Client: How does a small helical protein grip a strand surface where hydrophobic side chains lie among charges and exposed backbone groups? My target is an ImmA/IrrE family metallo-endopeptidase from Bacillota.

Its sequence: MSQIRNKAELYQAAAELRRQLCLPECCTSGVVFDRIQSQPGIQIAFLPFQSPALRGMCSPGKPGQEDIILLSSRLTGRERGFYAAHEWLHLCWHRDASKSPFLCGEYRFPQQDSFLEWQANEGAAEILMPWRQVVGLVLECPPDPDSRESLIRLRLRLADRFGVSDQMAAVRLESLRYEIACALKGESPDTIELLSVREQQRRGIQAQSLEKKARLLFAREQEYHRRLRNIDI

My 74-residue starting minibinder: MDKEEIKRKAKLVFKVLKRIIEDGGLPLTESAKEELKKLKKYLDNPDNEKELQIVFRKVIKFFSMFDEGIKIEF

Predicted structure:
């Protein structure tokens, strides 16, 4: 594999892996899990890891040996596809990066990943929730950015469309905030440049985070209700 | 859990542990090396599901300690 340097190259590599898995254009995370499990030389097992922070790990095999992916048995049916993909990407892209097994924590916001972990998380997200399909979903039902309920509905539609957890959908919408903003302004997906948060920062781009907005609206609602309770006392 | 599935999981876990040791990823105490020998004997000749479950608990504890970057010990 050639070196992956940025979001555009990462997503191109992820598209190649989607082709390798023979994924239908429209599929859920369960299909992705099944196709990874069916890859030759891959063994997946679920274990009751004691630490809730440990979601998965993988152990690359030497030539002639199988690759092994171990996943937390706490993972739900909506979570396992992402973490299987995360570990599978280490096997595809990072075999020579470390002599230790790769360990996977929770896919959540805010993200403070090393470059290799960012690649595995973003790549797994692109395999499960392709950015063009996410943008398409947003354009079908554009959210009202001042309505918390509207933002929640968008997140839930994403989660249901791809068969992923609510949290995974939230993190995905955050990672695509620039591309979503461009699409809502009327830019074609064919012309939208894929930019990571770091690439946006270097260019001075500040795209609105719908997920951050939803949290701010919730915090305002809690403070308003707290003030009303104090007035009534 | 199905006995054959427990046996399959145990064999995979042992392979992972063996690769960690061979690749020099983490140092092992003499106590941990001894537990690995016991684990291998059970995996080669599993007697019953209860003993496999006991071995699994020790291995799961090992992976939990690995995440913290501390010296591996059963």
């Amino acid at each position: 594999m050639s070196q992956i340097r940025n979001k555009a190259e990462l997503y191109q590599a992820a598209a190649e892996l989607r082709r390798q898995l023979c994924l239908p254009e429209c599929c859920t995370s369960g299909v992705v899990f099944d196709r990874i499990q069916s890859q030759p030389g891959i063994q997946i097992a679920f274990l009751p890891f004691q630490s809730p922070a440990l979601r998965g790990m993988c152990s690359p095999g030497k030539p002639g040996q199988e690759d092994i992916i171990l996943l937390s048995s706490r993972l739900t049916g909506r979570e396992r596809g992402f973490y299987a993909a995360h570990e599978w990407l280490h096997l595809c892209w990072h075999r020579d990066a470390s002599k230790s097994p790769f360990l996977c924590g929770e896919y959540r916001f805010p993200q403070q990943d090393s470059f290799l972990e960012w690649q595995a998380n973003e790549g797994a997200a692109e395999i499960l929730m392709p950015w063009r399909q996410v943008v398409g979903l947003v354009l079908e039902c554009p959210p009202d950015p001042d309505s918390r309920e509207s933002l929640i509905r968008l997140r839930l539609r994403l989660a249901d469309r791809f068969g992923v957890s609510d949290q995974m959908a939230a993190v995905r919408l955050e990672s695509l905030r620039y591309e979503i903003a461009c699409a809502l302004k009327g830019e074609s997906p064919d012309t939208i440049e894929l930019l990571s948060v770091r690439e946006q920062q270097r260019r001075g781009i500040q795209a609105q985070s719908l997920e951050k907005k939803a949290r701010l609206l919730f915090a305002r609602e809690q403070e308003y209700h707290r003030r009303l309770r104090n007035i009534d006392i | 859990m199905d006995k054959e599935e427990i046996k399959r999981k145990a064999k995979l876990v042992f392979k992972v542990l063996k690769r960690i040791i061979e690749d020099g990823g983490l140092p092992l105490t003499e106590s941990a090396k001894e537990e690995l020998k016991k684990l291998k004997k059970y995996l080669d000749n599993p007697d019953n599901e209860k003993e496999l479950q006991i071995v699994f608990r020790k291995v799961i504890k090992f992976f939990s300690m690995f995440d913290e970057g501390i010296k591996i010990e059963f």

Consultant: It has to cover the nonpolar patches while giving partners to the polar groups it shields from water. Binder helix 1 lies across target Leu47, Ile68 and Leu70, with polar links to Gln43, Ser59 and Glu66, while helix 3 reaches target Phe49, Gln50 and Met57. All structures and outcomes here are computed, with no experimental confirmation. Each mutant is compared with the parent sequence, the best design so far.

Client: What does E22S+D23A do in helix 1?

Consultant: Predicted affinity is essentially unchanged, so the parent sequence stands. Both acids graze target Lys62, and Asp23 also grazes Lys99, while their replacements find no lasting partner. Those charge pairings seem too loose to matter much.

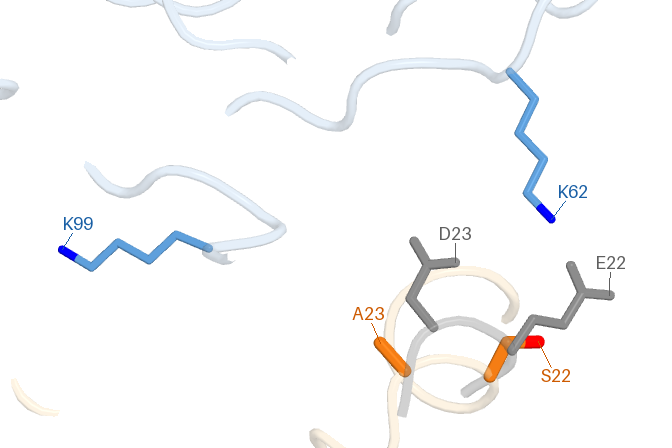
E22S+D23A near target Lys62 and Lys99, with old side chains gray, new ones orange and target residues blue. Dashes in these pictures mark polar contacts in a single prediction; the text counts only contacts that most of the models share.

Client: And R19L, in the same helix?

Consultant: It is a far poorer predicted binder. Arg19 hydrogen-bonds to target Ser59 and to the backbone of Ser59 and Glu66, and rests against Ile68. The mutant cannot be placed reliably, probably because a leucine side chain offers no hydrogen bonds.

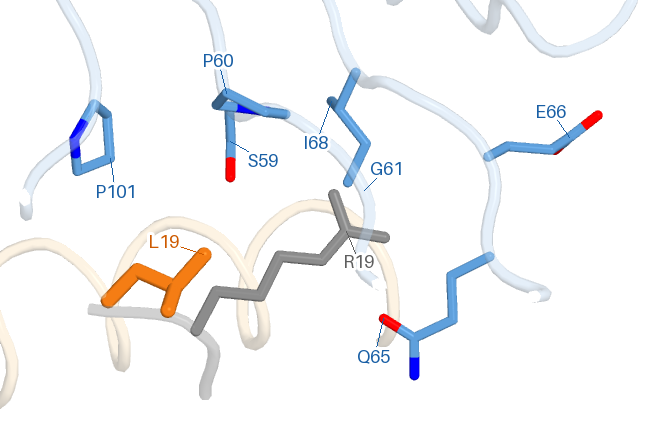
R19L with target Ser59, Glu66 and Ile68.

Client: What about I20L, next door?

Consultant: The calculation has no real preference, and isoleucine stays. Ile20 touches target Pro101, whereas leucine meets Leu103 as the binder shifts. One nonpolar contact apparently replaces another.

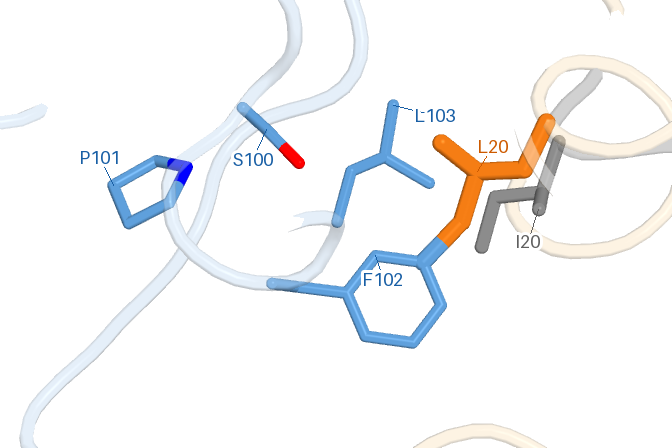
I20L beside target Pro101 and Leu103.

Client: How does K15H fare in helix 1?

Consultant: Predicted affinity falls sharply. Lys15 forms a salt bridge with target Glu66 and lies against Ile68. Histidine loses the bridge and only brushes Ile68, and the binder moves. Being shorter and mostly neutral, it presumably does neither job well.

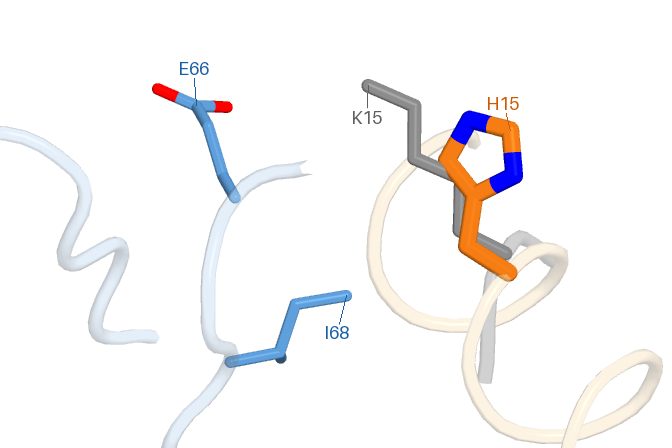
K15H with target Glu66 and Ile68.

Client: What of G25I+F66A, in a loop and helix 3?

Consultant: The pair is computed to be neutral and is not kept. Ile25 settles against target Ser100, which glycine hardly reaches, while neither residue at binder position 66 holds a steady contact. Offsetting effects remain possible.

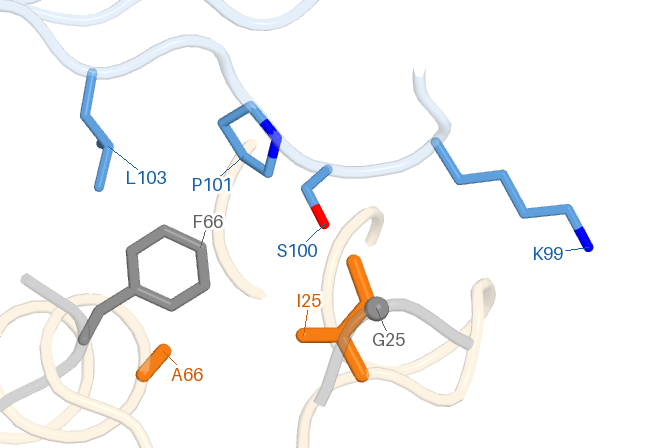
G25I+F66A with target Lys99, Ser100, Pro101 and Leu103.

Client: And K61Q, in helix 3?

Consultant: Predicted affinity holds level, so lysine remains. Either residue merely skims target Gln50, suggesting that this charge contributes little.

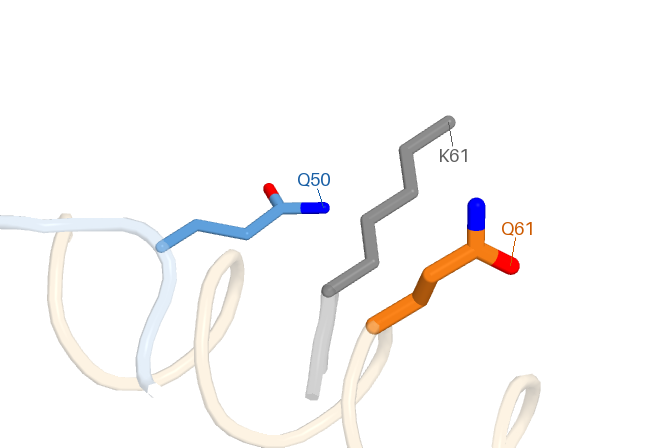
K61Q beside target Gln50.

Client: What happens with F63E, also in helix 3?

Consultant: It is a comparable predicted binder and is not adopted. Phe63 sits against target Phe49 and Met57, while glutamate meets Ser51 in a shifted arrangement. The rearrangement may compensate, but the contacts do not explain why losing the ring costs so little.

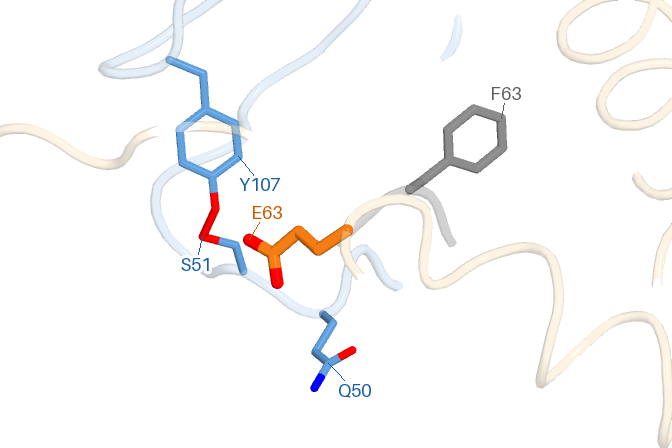
F63E near target Gln50, Ser51 and Tyr107, with the old binder overlaid on the new pose.

Client: What about D23S, in helix 1?

Consultant: Predicted affinity rises, and this becomes the parent sequence. Serine lightly touches target Ser100, replacing aspartate's glancing contacts with Lys62 and Lys99. A small hydroxyl may suit this loop, though such faint contact explains little. Charge removal alone is a doubtful reason, since E22S+D23A brings no gain.

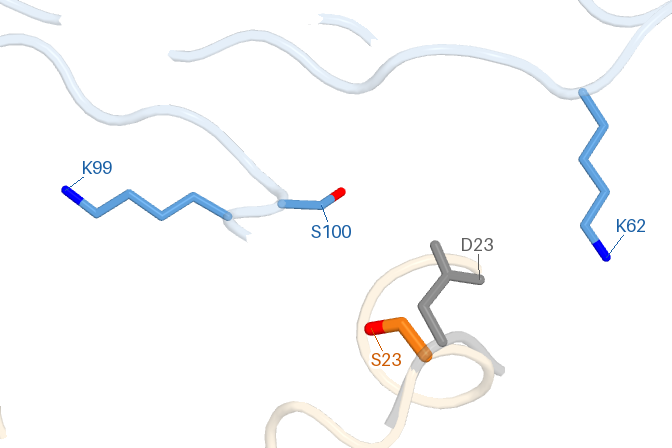
D23S with target Lys62, Lys99 and Ser100.

Client: And V16Q, on that helix?

Consultant: It is strongly disfavored by the calculation. Val16 nestles among target Ser59, Ile68 and Leu70, and with glutamine no dependable binding arrangement emerges. Burying a longer, polar side chain on this largely greasy patch is probably costly.

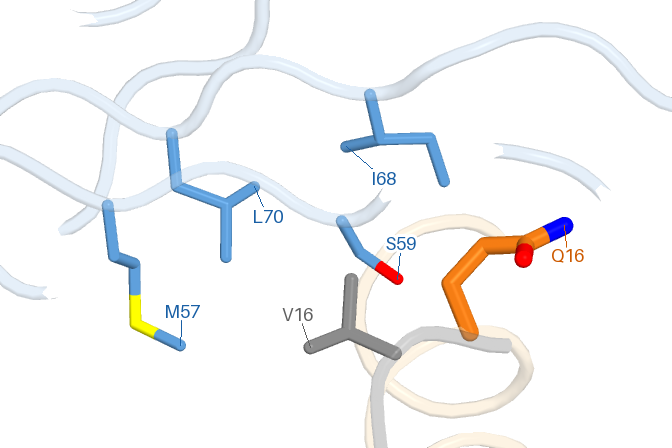
V16Q with target Met57, Ser59, Ile68 and Leu70.

Client: How does R19P come out?

Consultant: It is computed to be highly unfavorable. Arginine's hydrogen bonds to target Ser59 and Glu66 are unavailable to proline, and the binder's placement becomes uncertain. Proline may also distort helix 1, although the leucine result suggests that losing arginine is enough.

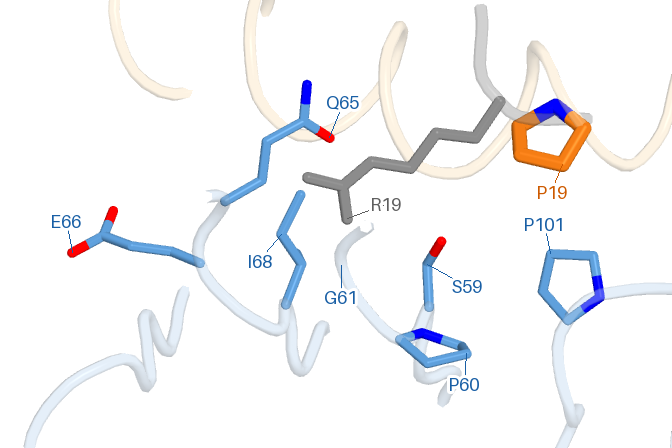
R19P with target Ser59, Glu66 and Ile68.

Client: What does L12I do in helix 1?

Consultant: Predicted affinity falls. Isoleucine keeps leucine's contacts with target Gln43 and Ile68 and adds Ala45, while binder Phe56 gains target Pro48 and binder Ile60 gains Leu47. However, binder Arg8 loses its hydrogen bond to the target Ile44 backbone. Branching closer to the helix may disturb that fit, outweighing the extra packing.

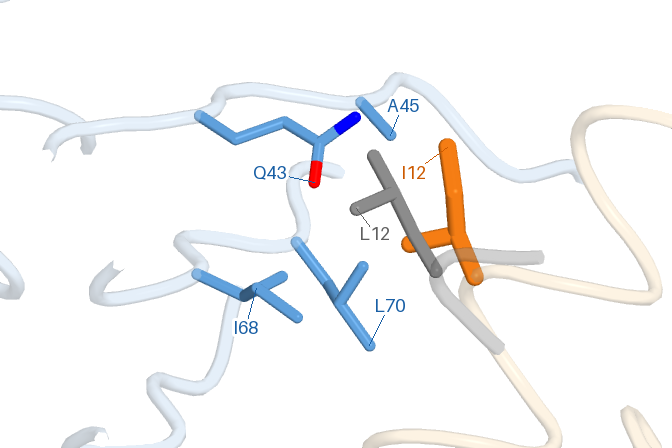
L12I with target Gln43, Ala45, Ile68 and Leu70.

Client: And R19H+S64V, in helices 1 and 3?

Consultant: This mutant is a much poorer predicted binder. His19 still hydrogen-bonds to target Ser59, but trades arginine's backbone partners for the Lys99 backbone and leans on Ser100 and Pro101. Val64 touches target Gln50 without the bonds that Ser64 makes to the Gln50 and Ser51 backbone.

The binder shifts, gaining contacts with target Phe109 and Ser100, but its Lys15 loses the salt bridge and its Phe66 leaves target Leu103. The other position 19 mutants make histidine the likelier cause, though neither substitution is isolated.

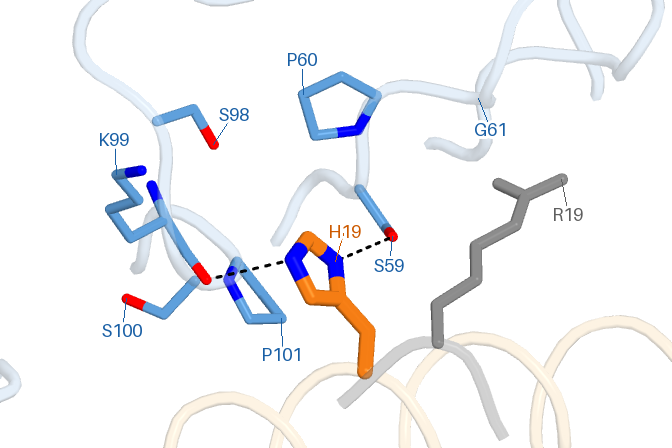
R19H with target Ser59, Lys99, Ser100 and Pro101.

Client: What about V16W?

Consultant: Predicted affinity drops steeply. Tryptophan retains valine's partners and also reaches target Met57 and Pro101, with added packing from binder Arg19 and Ile60. Yet binder Ser64 loses its bond to the target Ser51 backbone, and binder Phe66 loses Leu103. Taken with glutamine, this suggests that the space suits a compact nonpolar residue.

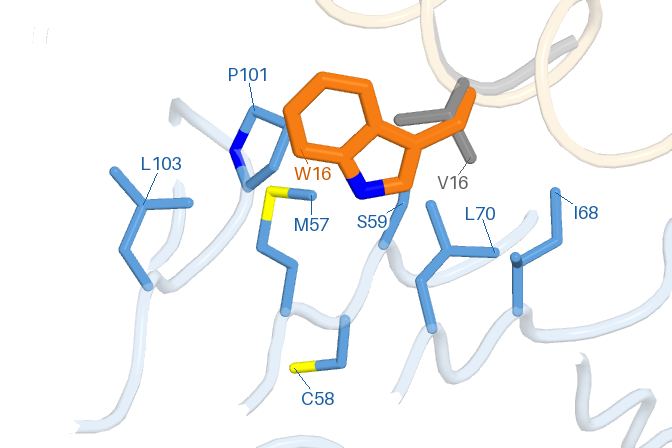
V16W among target Met57, Ser59, Ile68, Leu70 and Pro101.

Client: How about I60L+K71E, in helix 3 and the following loop?

Consultant: The pair is favored by the calculation and joins D23S in the parent sequence. Leu60 spans target Leu47 and Pro48, where isoleucine meets only Pro48. Glu71 grazes target Asp113, whereas lysine has no stable partner. The gain comes despite binder Ser64 losing its bonds to the target Gln50 and Ser51 backbone. Better nonpolar packing is plausible, but neither substitution can be credited alone.

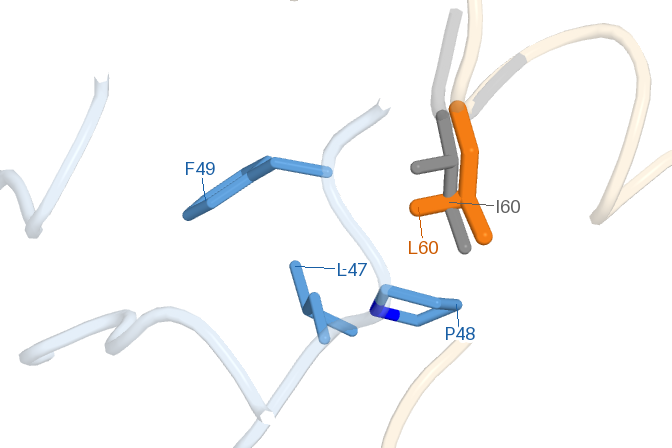
I60L with target Leu47, Pro48 and Phe49.

Client: And E73L, in that loop?

Consultant: It is computed to be unfavorable, so glutamate stays. Glu73 brushes target Gln112, while leucine finds no steady partner. The binder shifts and its Phe74 meets target Gly105. These contacts leave the decline unexplained.

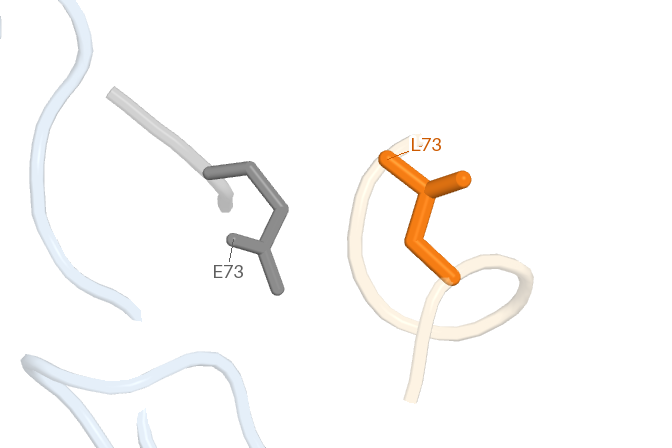
E73L with the old binder overlaid on the new pose and no target residue close enough to draw.

Client: Which design comes out best overall?

Consultant: The one carrying D23S+I60L+K71E, a far better predicted binder than the start, with a confidently modelled interface.

Its sequence: MDKEEIKRKAKLVFKVLKRIIESGGLPLTESAKEELKKLKKYLDNPDNEKELQIVFRKVLKFFSMFDEGIEIEF

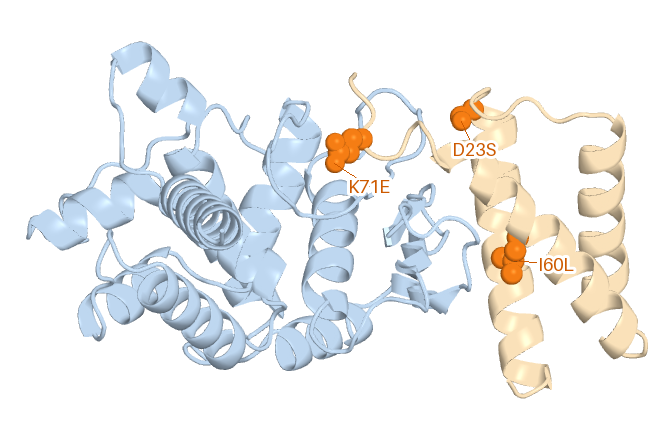
The final complex, with the target pale blue, the binder pale orange and the D23S+I60L+K71E side chains as orange spheres.

Client: So what does this target want from a binder?

Consultant: The predictions favor a helix 1 that combines long basic side chains with closely fitted nonpolar ones. That means Arg19 for target Ser59 and the nearby backbone, Lys15 for target Glu66, compact Val16 against target Ile68 and Leu70, and leucine over isoleucine at position 12. Binder Arg8 and Lys9 also bond to the target's strand backbone, though neither is varied here.

They also favor serine at binder position 23, and Leu60 over target Leu47 and Pro48 when paired with Glu71. Binder Ile20, Lys61 and Phe63 touch the target but appear more tolerant. The calculation disfavors replacing Arg19, histidine at 15, a long polar or bulky residue at 16, and leucine at 73. Extra contacts are no assurance of higher predicted affinity when they disturb the fit of helix 1.